Mutating a nanobody against UPF0122 protein DC038_02585

The target was the Bacillota UPF0122 protein DC038_02585, or possibly one domain of it: MLEKKFIFSVLYDYYGDLLKENQANIIDLYYNQDCSLSEIAEDMNISRQGVYDALKRAEKSLMDYEEKIKLYEKYEKYSEAAENIIKLVSSIEGESNRTIAEKIKVEAAKIINEG

The starting nanobody, numbered sequentially along the chain, was: QVQLVESGGGVVQPGRSLRLSCAASGFTVGNYITGWYRQAPGKQRELVASISNIRDRTNYADSVKGRFTISRDNSKNTMYLQMNSLKPEDTAVYYCARLRISLFAGGQLYEYWGQGTQVTVSS

Backbone model:
């Protein structure tokens, strides 16, 4: 179950605010807090089947958001490109290039830090 | 060049502890989802612990929960796995990795660059 837990925990951090409140709470309780379906059902005063159905709908919504919006995928790509730029700039030699190289590093770092 | 170098493995008796280290270069560990995998002889590789780049959220496999702790030190660009109460079934090669989500198989696509570090738990 760790792979599924990992996937939905990450997707929840990116898209959880787009879910209905009860769905967001159920995802968080189940995948981040390790509560059982029965424990969630007791806590929320609904049936275990109701928790399961809401969980499955929330999972589908999170997957659909990433498939369409690709926010996680894009941040990964942009972060990798920015770090490659920083590495390439670090190999630039000569004191006459130091000022412009530092400016390039700062701009690339903004991509990684602007999230 | 992205590199991950694991260290800290060894041979220990059951019930003892080890701390694994993963020195990263070519990327900042705090900006990526990272984790530890292990592979025992004849078994498939399994993710045992992960730490997210958002909120530093940690996750653990049920088999190690309560015994293992993942952490990182961004100032040293190093990730750690503290392994307490080791059992013979923890015997494996341990790899650190930069993790990536893939939607195609409903699973994760993950990356690693080290050769791993051997942990052997036996009496």
């Amino acid at each position: 179950m760790l792979e599924k837990k990992f996937i939905f925990s990450v997707l929840y951090d990116y898209y959880g605010d787009l879910l209905k409140e009860n769905q967001a709470n159920i995802i968080d309780l189940y995948y981040n807090q390790d509560c059982s379906l029965s424990e969630i059902a007791e806590d929320m005063n609904i049936s275990r089947q109701g928790v399961y159905d809401a969980l499955k709908r929330a999972e589908k919504s999170l997957m659909d958001y990433e498939e369409k919006i690709k926010l996680y995928e894009k941040y990964e790509k942009y972060s990798e490109a920015a770090e490659n730029i920083i590495k390439l700039v670090s190999s630039i030699e000569g004191e006459s290039n130091r000022t412009i190289a530092e400016k390039i590093k700062v701009e690339a770092a903004k991509i990684i830090n602007e999230g | 060049q992205v590199q991950l170098v694991e260290s800290g493995g060894g041979v220990v008796q059951p019930g003892r502890s080890l701390r694994l280290s993963c020195a990263a270069s070519g990327f900042t560990v705090g900006n990526y989802i990272t984790g530890w995998y292990r592979q025992a002889p004849g078994k498939q590789r399994e993710l045992v612990a992960s730490i997210s780049n958002i909120r530093d959220r940690t996750n653990y496999a049920d088999s190690v929960k309560g015994r293992f702790t993942i952490s990182r030190d961004n100032s040293k660009n190093t990730m750690y796995l503290q392994m307490n109460s080791l059992k013979p079934e923890d015997t494996a090669v341990y790899y650190c990795a930069r993790l990536r989500i893939s939607l195609f198989a409903g699973g994760q696509l993950y990356e690693y660059w080290g050769q791993g570090t051997q942990v052997t738990v036996s009496s």

All structures and effects on binding described here were computed, so they are plausible estimates rather than measurements.

1. The first variant changed the binder's glutamine 108 to tryptophan, at a CDR3 position with no consistent target contact. The predicted effect on binding was neutral, and the starting design remained the reference. Trp108 lay against target Glu3 and Phe6, with a backbone hydrogen bond to Glu3. Binder Ile33 and Leu99 lost their contacts with Phe6, however, so the large ring may only have redistributed the packing.

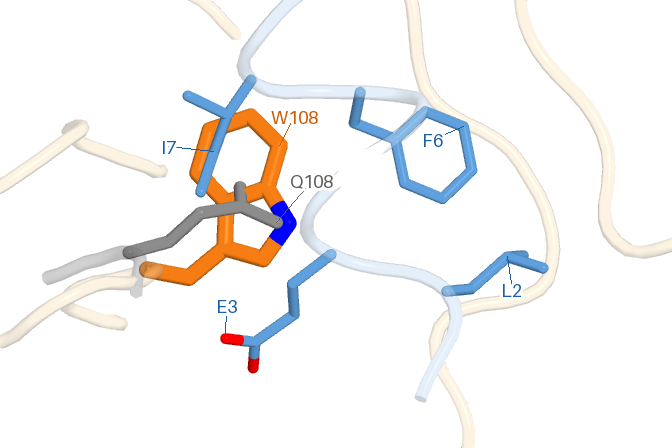
Glutamine 108 to tryptophan, with the old side chain in gray, the new one in orange, and target Leu2, Glu3, Phe6 and Ile7 in blue. These views use one predicted model apiece and draw its polar contacts as dashes; the text counts only contacts that most of the models share.

2. This variant combined phenylalanine 27 to asparagine, asparagine 53 to tryptophan and arginine 98 to asparagine, one in each CDR. Phe27 had grazed target Glu83, Asn53 had grazed Tyr14, and Arg98 had formed a salt bridge with Glu80. The mutations probably left the binder holding less tightly, going by the prediction, and were dropped. No reliable pose emerged, so the lost charge pair was only a possible cause.

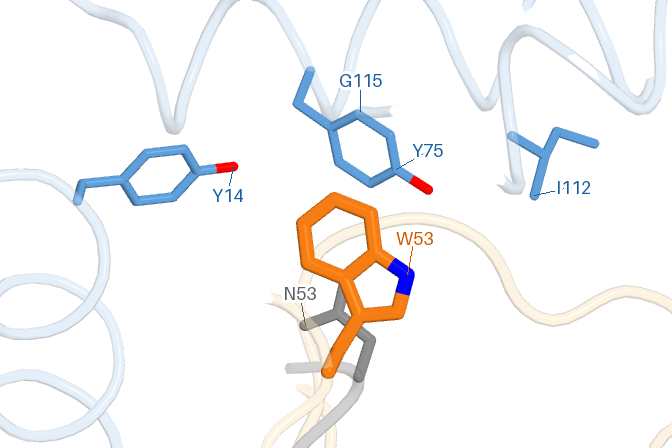
Asparagine 53 to tryptophan, with target Tyr14, Tyr75 and Ile112.

3. Glycine 26 to histidine in CDR1 accompanied arginine 98 to asparagine and arginine 100 to tyrosine in CDR3. Gly26 had brushed target Glu83 and Lys87, while both arginines had paired with Glu80. As a result of these mutations, predicted affinity decreased. The binder's placement was uncertain, but removing two positive charges opposite an acidic helix was a plausible cost.

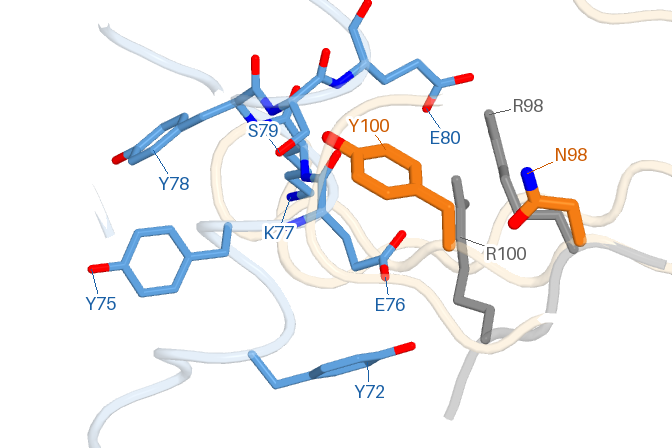
Arginine 100 to tyrosine and arginine 98 to asparagine, laid onto the earlier design's pose near target Tyr72, Glu76 and Glu80.

4. Tyrosine 32 to threonine removed a CDR1 ring that had rested on target Glu83 and hydrogen-bonded to the backbone of Glu80. This mutation left modelled binding about as it was, and was not kept. Thr32 made no lasting contact, and binder Arg98 lost its bridge to target Glu80, suggesting that these interactions were dispensable here.

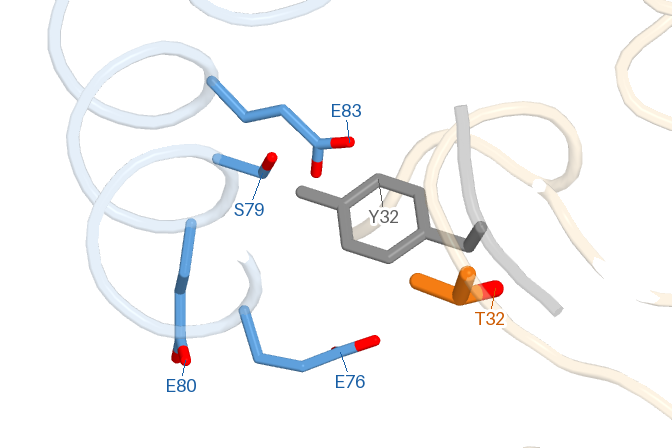
Tyrosine 32 to threonine beside target Ser79, Glu80 and Glu83.

5. Phenylalanine 27 to leucine came with two CDR2 mutations, arginine 57 to serine and asparagine 59 to aspartate. On the target, Phe27 had grazed Glu83, Arg57 had paired with Asp13 and touched Asn32, and Asn59 had lain against Lys5. The computed effect on binding was negative. Leu27 still grazed Glu83, Ser57 made no regular contact, and Asp59 gained a salt bridge to Lys5 but sat near target Glu3. That repulsion and the loss of Arg57 may have outweighed the new bridge.

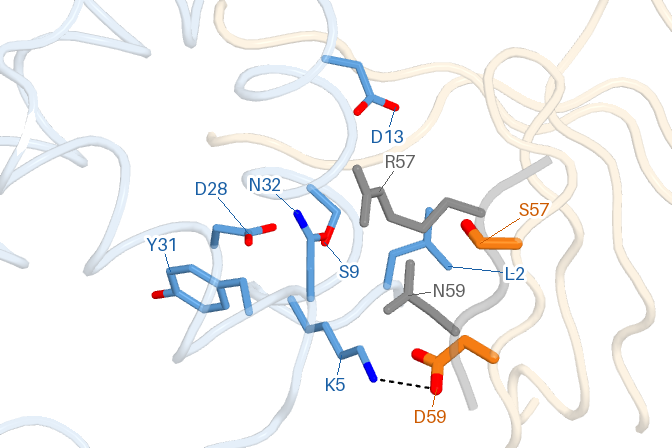
Asparagine 59 to aspartate and arginine 57 to serine, with target Lys5, Asp13 and Asn32.

6. Next came tyrosine 32 to serine, serine 50 to aspartate and arginine 100 to lysine. Tyr32 had contacted target Glu80 and Glu83, Ser50 in CDR2 had touched Phe6, and Arg100 had bridged to Glu80. The resulting binder was expected to hold the target less tightly, and it could not be placed with confidence. Since a small residue had been tolerated at 32 and lysine preserved the charge at 100, a carboxylate against the Phe6 ring was the likeliest suspect.

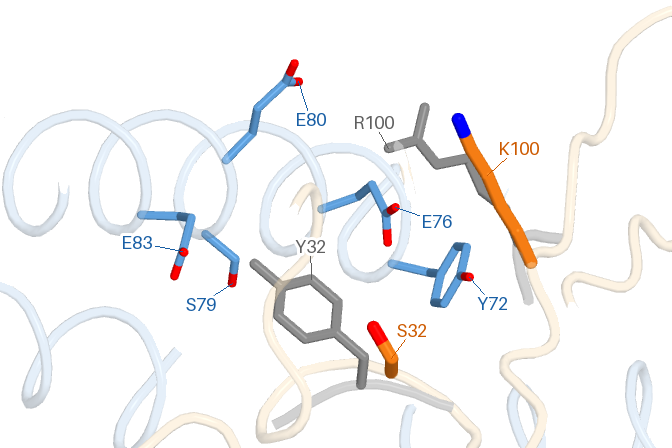
Arginine 100 to lysine and tyrosine 32 to serine, with target Glu76, Glu80 and Glu83.

7. This variant carried tyrosine 32 to phenylalanine, isoleucine 54 to leucine and glutamine 108 to glycine. Tyr32 had met target Glu80 and Glu83, Ile54 in CDR2 had covered Asp13 and Tyr14, and Gln108 had lacked a partner. With these mutations predicted affinity increased, and the variant became the reference. Phe32 lay along target Ser79, Glu80 and Glu83, Leu54 kept the same neighbours, and Gly108 skimmed Phe6 and Ile7. Binder Asn59 and Tyr60 gained hydrogen bonds to target Ser9 and Lys5, while Arg100 traded its Glu80 bridge for contact with Tyr72. The binder may have seated better overall, though no single mutation could be credited.

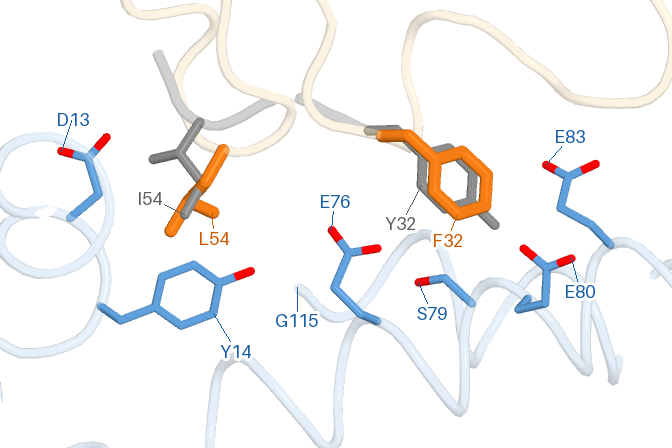
Tyrosine 32 to phenylalanine and isoleucine 54 to leucine, with target Asp13, Tyr14, Glu80 and Glu83.

8. Within CDR3, isoleucine 101 to threonine was combined with glycine 106 to valine and glycine 107 to glutamate. Ile101 had nestled among target Phe6, Ile7, Val10 and Tyr72, Gly106 had been free, and Gly107 had brushed Ile7. These mutations weakened modelled binding. Thr101 lay against target Glu76 instead, the other two new residues found no partner, and binder Leu103 moved from target Glu66 and Glu67 to Leu11. A smaller, polar residue probably could not anchor the loop in that hydrophobic patch, although replacing the glycines may also have reshaped it.

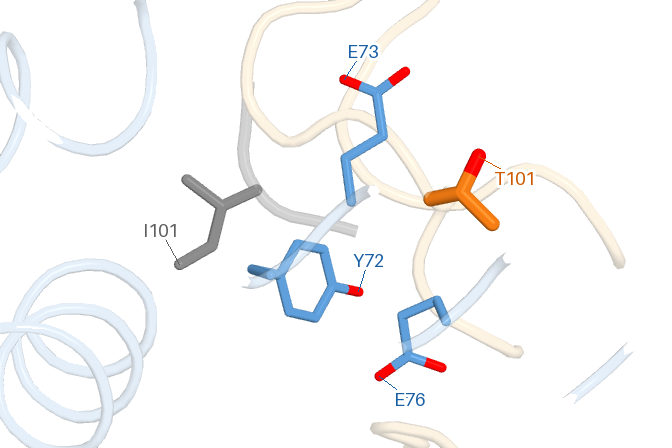
Isoleucine 101 to threonine, with the old binder laid onto the new pose near target Tyr72, Glu73 and Glu76.

9. Isoleucine 33 to aspartate altered a CDR1 residue that had touched target Phe6, Val10 and Tyr72. The predicted effect on binding was positive, and this became the reference. Asp33 stayed against Phe6 and hydrogen-bonded to Tyr72, despite lying near the like-charged target Glu76. Satisfying the tyrosine hydroxyl at the edge of the hydrophobic patch apparently mattered more than the lost packing, or the hydrogen bonds to target Ser9 and Lys5 that disappeared elsewhere.

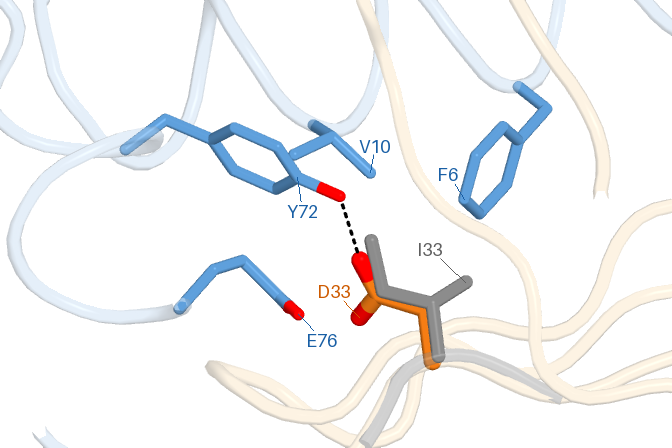
Isoleucine 33 to aspartate among target Phe6, Val10, Tyr72 and Glu76.

10. The mutations here were asparagine 31 to histidine, asparagine 53 to tyrosine and arginine 57 to lysine. Asn31 in CDR1 had contacted target Glu83 and Ile112, Asn53 had grazed Tyr75, and Arg57 had engaged Asp13 and Asn32. As a result of the changes, computed affinity decreased. Yet His31 added a hydrogen bond to target Asn113, Tyr53 reached the Ile112 backbone, and Lys57 kept the salt bridge while bonding to Ser9 and Asn32. Apart from binder Glu111 approaching target Glu3, the contacts offered no explanation.

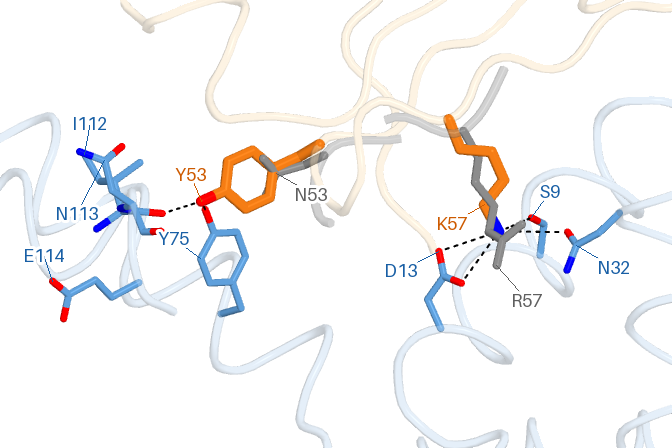
Arginine 57 to lysine and asparagine 53 to tyrosine, with target Ser9, Asp13, Asn32 and Ile112.

11. Two reversions, phenylalanine 32 to tyrosine and leucine 54 to isoleucine, joined tyrosine 110 to glutamate in CDR3. Phe32 had lain along target Ser79, Glu80 and Glu83, and Leu54 against Asp13 and Tyr14, while Tyr110 had been unengaged. The binder was predicted to hold on about as tightly, so the reference stood. Tyr32 hydrogen-bonded to Glu83, Ile54 kept both contacts, Glu110 stayed free, and binder Arg100 paired with target Glu76. Positions 32 and 54 seemed tolerant of conservative exchanges.

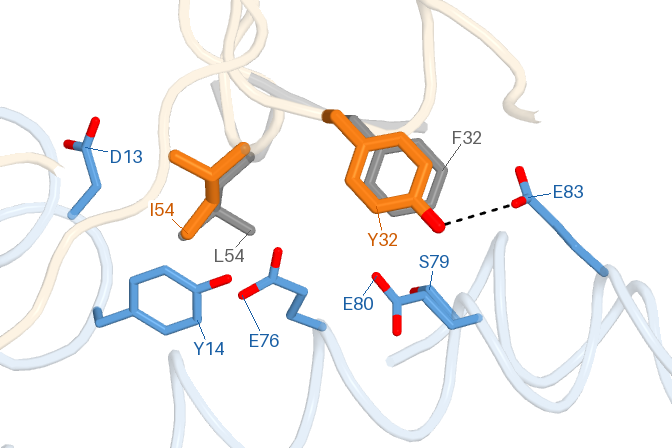
Phenylalanine 32 to tyrosine and leucine 54 to isoleucine, with target Asp13, Tyr14, Glu80 and Glu83.

12. This variant brought together aspartate 33 to glutamate, arginine 55 to serine and isoleucine 101 to alanine. Asp33 had bonded to target Tyr72, Arg55 in CDR2 had paired with Asp13, and Ile101 had filled the hydrophobic patch. These mutations greatly weakened predicted binding. Glu33 lost the hydrogen bond, Ser55 made a hydrogen bond in place of the salt bridge, and Ala101 retained target Val10 and Tyr72 but no longer reached Phe6 or Ile7. The losses probably compounded one another.

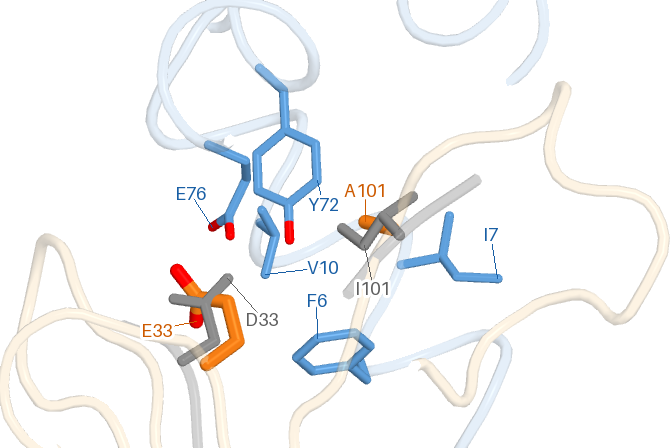
Isoleucine 101 to alanine and aspartate 33 to glutamate, with target Phe6, Ile7, Val10 and Tyr72.

13. Aspartate 33 to proline replaced, on its own, the residue that had touched target Phe6 and bonded to Tyr72 near Glu76. The modelled effect on binding was negative. Pro33 kept only the Phe6 contact, and binder Leu54 slipped off target Asp13, although framework Asp62 gained a bridge to target Lys5. This supported a role for the Tyr72 hydrogen bond, though proline may also have strained the backbone.

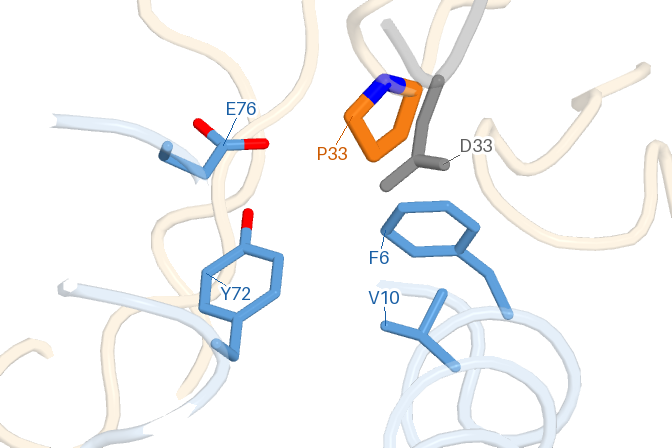
Aspartate 33 to proline beside target Phe6, Val10 and Tyr72.

14. Aspartate 56 to glycine in CDR2 accompanied leucine 103 to valine and glycine 107 to proline in CDR3. Only Leu103 had made consistent contacts, with target Met63 and Glu66. As a result of the mutations, predicted affinity increased, giving a new reference. Gly56 remained free, Val103 also reached target Glu67, and Pro107 settled against Ile7, Phe8 and Met63. Binder Arg98 and Arg100 both engaged target Glu76. Proline plausibly added nonpolar surface and stiffened the loop, but its share was not isolated.

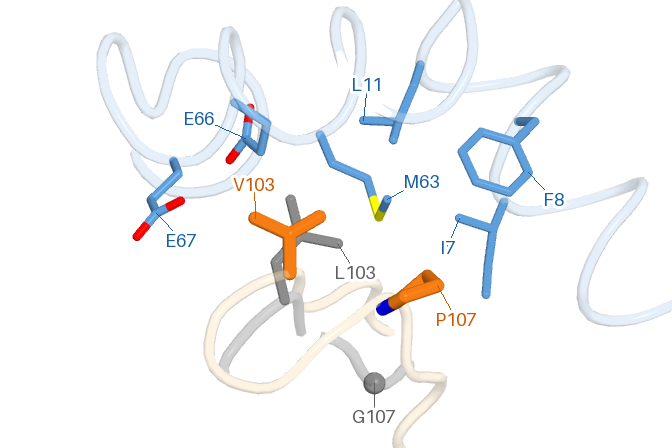
Leucine 103 to valine and glycine 107 to proline, with target Ile7, Phe8, Met63, Glu66 and Glu67.

15. Glutamate 111 to tyrosine removed a CDR3 charge that had sat close to target Glu3. The mutation left computed binding essentially unchanged and was not carried forward. Tyr111 found no stable partner, while framework Tyr37 hydrogen-bonded to Glu3. The repulsion had presumably been mild, perhaps because solvent screened it.

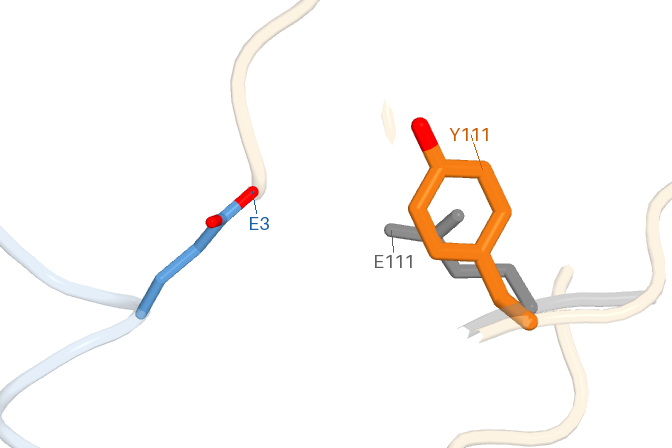
Glutamate 111 to tyrosine, with target Glu3.

16. Asparagine 59 to leucine came with phenylalanine 104 to serine and alanine 105 to glycine. Asn59 had rested on target Lys5, whereas neither CDR3 residue had made a persistent contact. The variant probably bound more tightly, according to the prediction, and became the reference. Leu59 spanned target Lys5 and Phe6, Ser104 and Gly105 stayed free, and Pro107 lost target Phe8. Leucine likely suited the aromatic ring and the lysine's aliphatic stem, though changes in the loop could also have contributed.

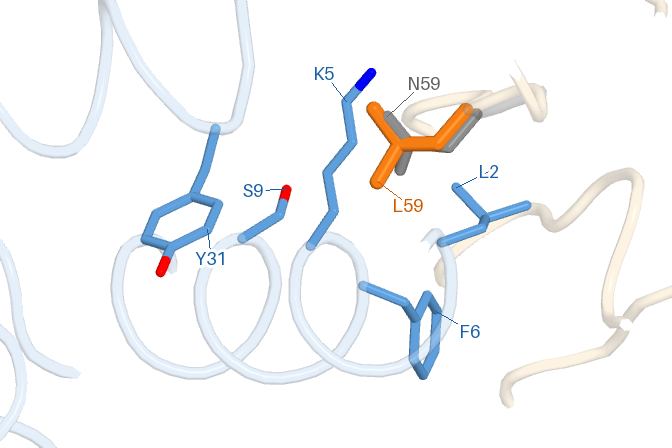
Asparagine 59 to leucine near target Lys5, Phe6 and Ser9.

17. This variant had aspartate 33 to asparagine, leucine 54 to phenylalanine and arginine 55 to glycine. Asp33 had contacted target Phe6 and Tyr72, Leu54 had covered Asp13 and Tyr14, and Arg55 had leaned on Asp13. The predicted effect on binding was negative. Asn33 lacked the Tyr72 hydrogen bond, Phe54 lost Tyr14, and Gly55 had no regular contact. Binder Arg98 and Arg100 also left target Glu76. Any of these losses could have been responsible.

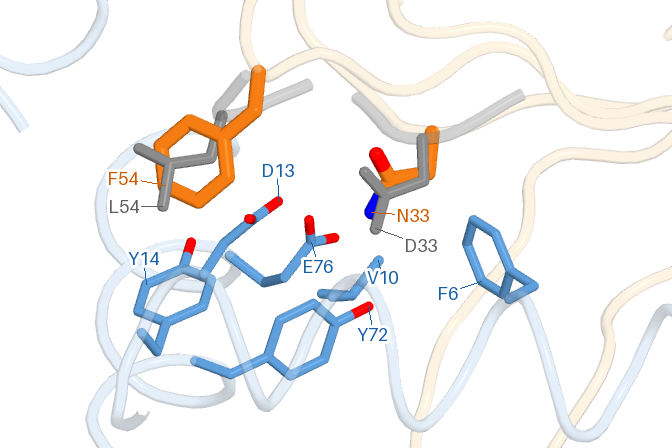
Aspartate 33 to asparagine and leucine 54 to phenylalanine, with target Phe6, Asp13, Tyr14 and Tyr72.

18. Valine 29 to leucine in CDR1 was combined with aspartate 33 to asparagine and leucine 59 to asparagine. Val29 had been unengaged, Asp33 had met target Phe6 and Tyr72, and Leu59 had spanned Lys5 and Phe6. The binder was expected to hold less tightly. Leu29 stayed free and Asn33 kept the Tyr72 hydrogen bond, but Asn59 lost Phe6. Binder Arg98 and Arg100 again left target Glu76, with Arg100 turning to Glu80. The lost packing was a plausible cause, and the aspartate's charge may also have helped position those arginines.

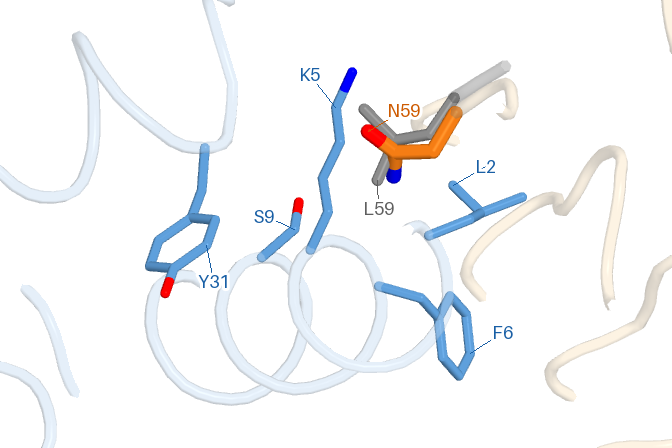
Leucine 59 to asparagine near target Lys5, Phe6 and Ser9.

The best design overall was variant 16, which accumulated the mutations of variants 7, 9, 14 and 16. It was predicted to bind far better than the starting nanobody, with a confidently modelled interface.

Its sequence was: QVQLVESGGGVVQPGRSLRLSCAASGFTVGNFDTGWYRQAPGKQRELVASISNLRGRTLYADSVKGRFTISRDNSKNTMYLQMNSLKPEDTAVYYCARLRISVSGGPGLYEYWGQGTQVTVSS

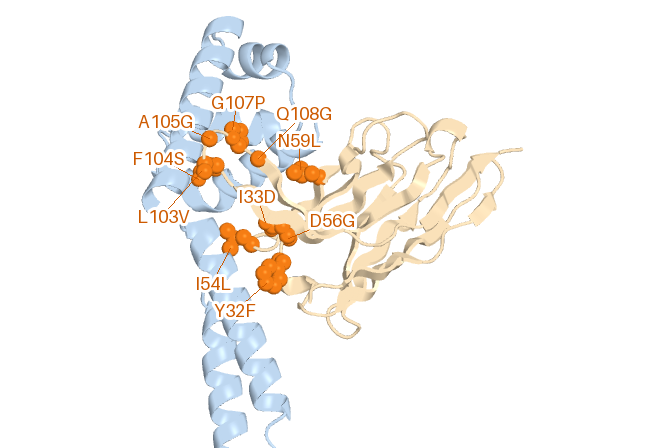
The whole final complex, with the target in pale blue, the binder in pale orange and the side chains that differ from the start as orange spheres.

The predictions favored a binder that covered the target's hydrophobic patch of Phe6, Ile7, Val10 and Tyr72 with nonpolar side chains. Binder Ile101 sat at its centre, with Leu59, Leu99 and Leu109 around Phe6, while Val103 and Pro107 extended the cover to target Met63. At binder position 33 they favored a short acidic side chain able to hydrogen-bond to Tyr72, the only gain traced to a single mutation.

Around that core, the favored designs met the target's acidic residues with arginines, Arg55 and Arg57 facing Asp13, and Arg98 and Arg100 facing the helix bearing Glu76 and Glu80. Binder position 54 accepted leucine or isoleucine, and positions 32, 108 and 111 tolerated substantial change. The predictions argued against small or polar residues at 101, proline at 33, acidic residues at 50 or 59, and removal of the arginines, although all but the proline were tested alongside other mutations. Extra hydrogen bonds at the rim did not reliably improve predicted binding.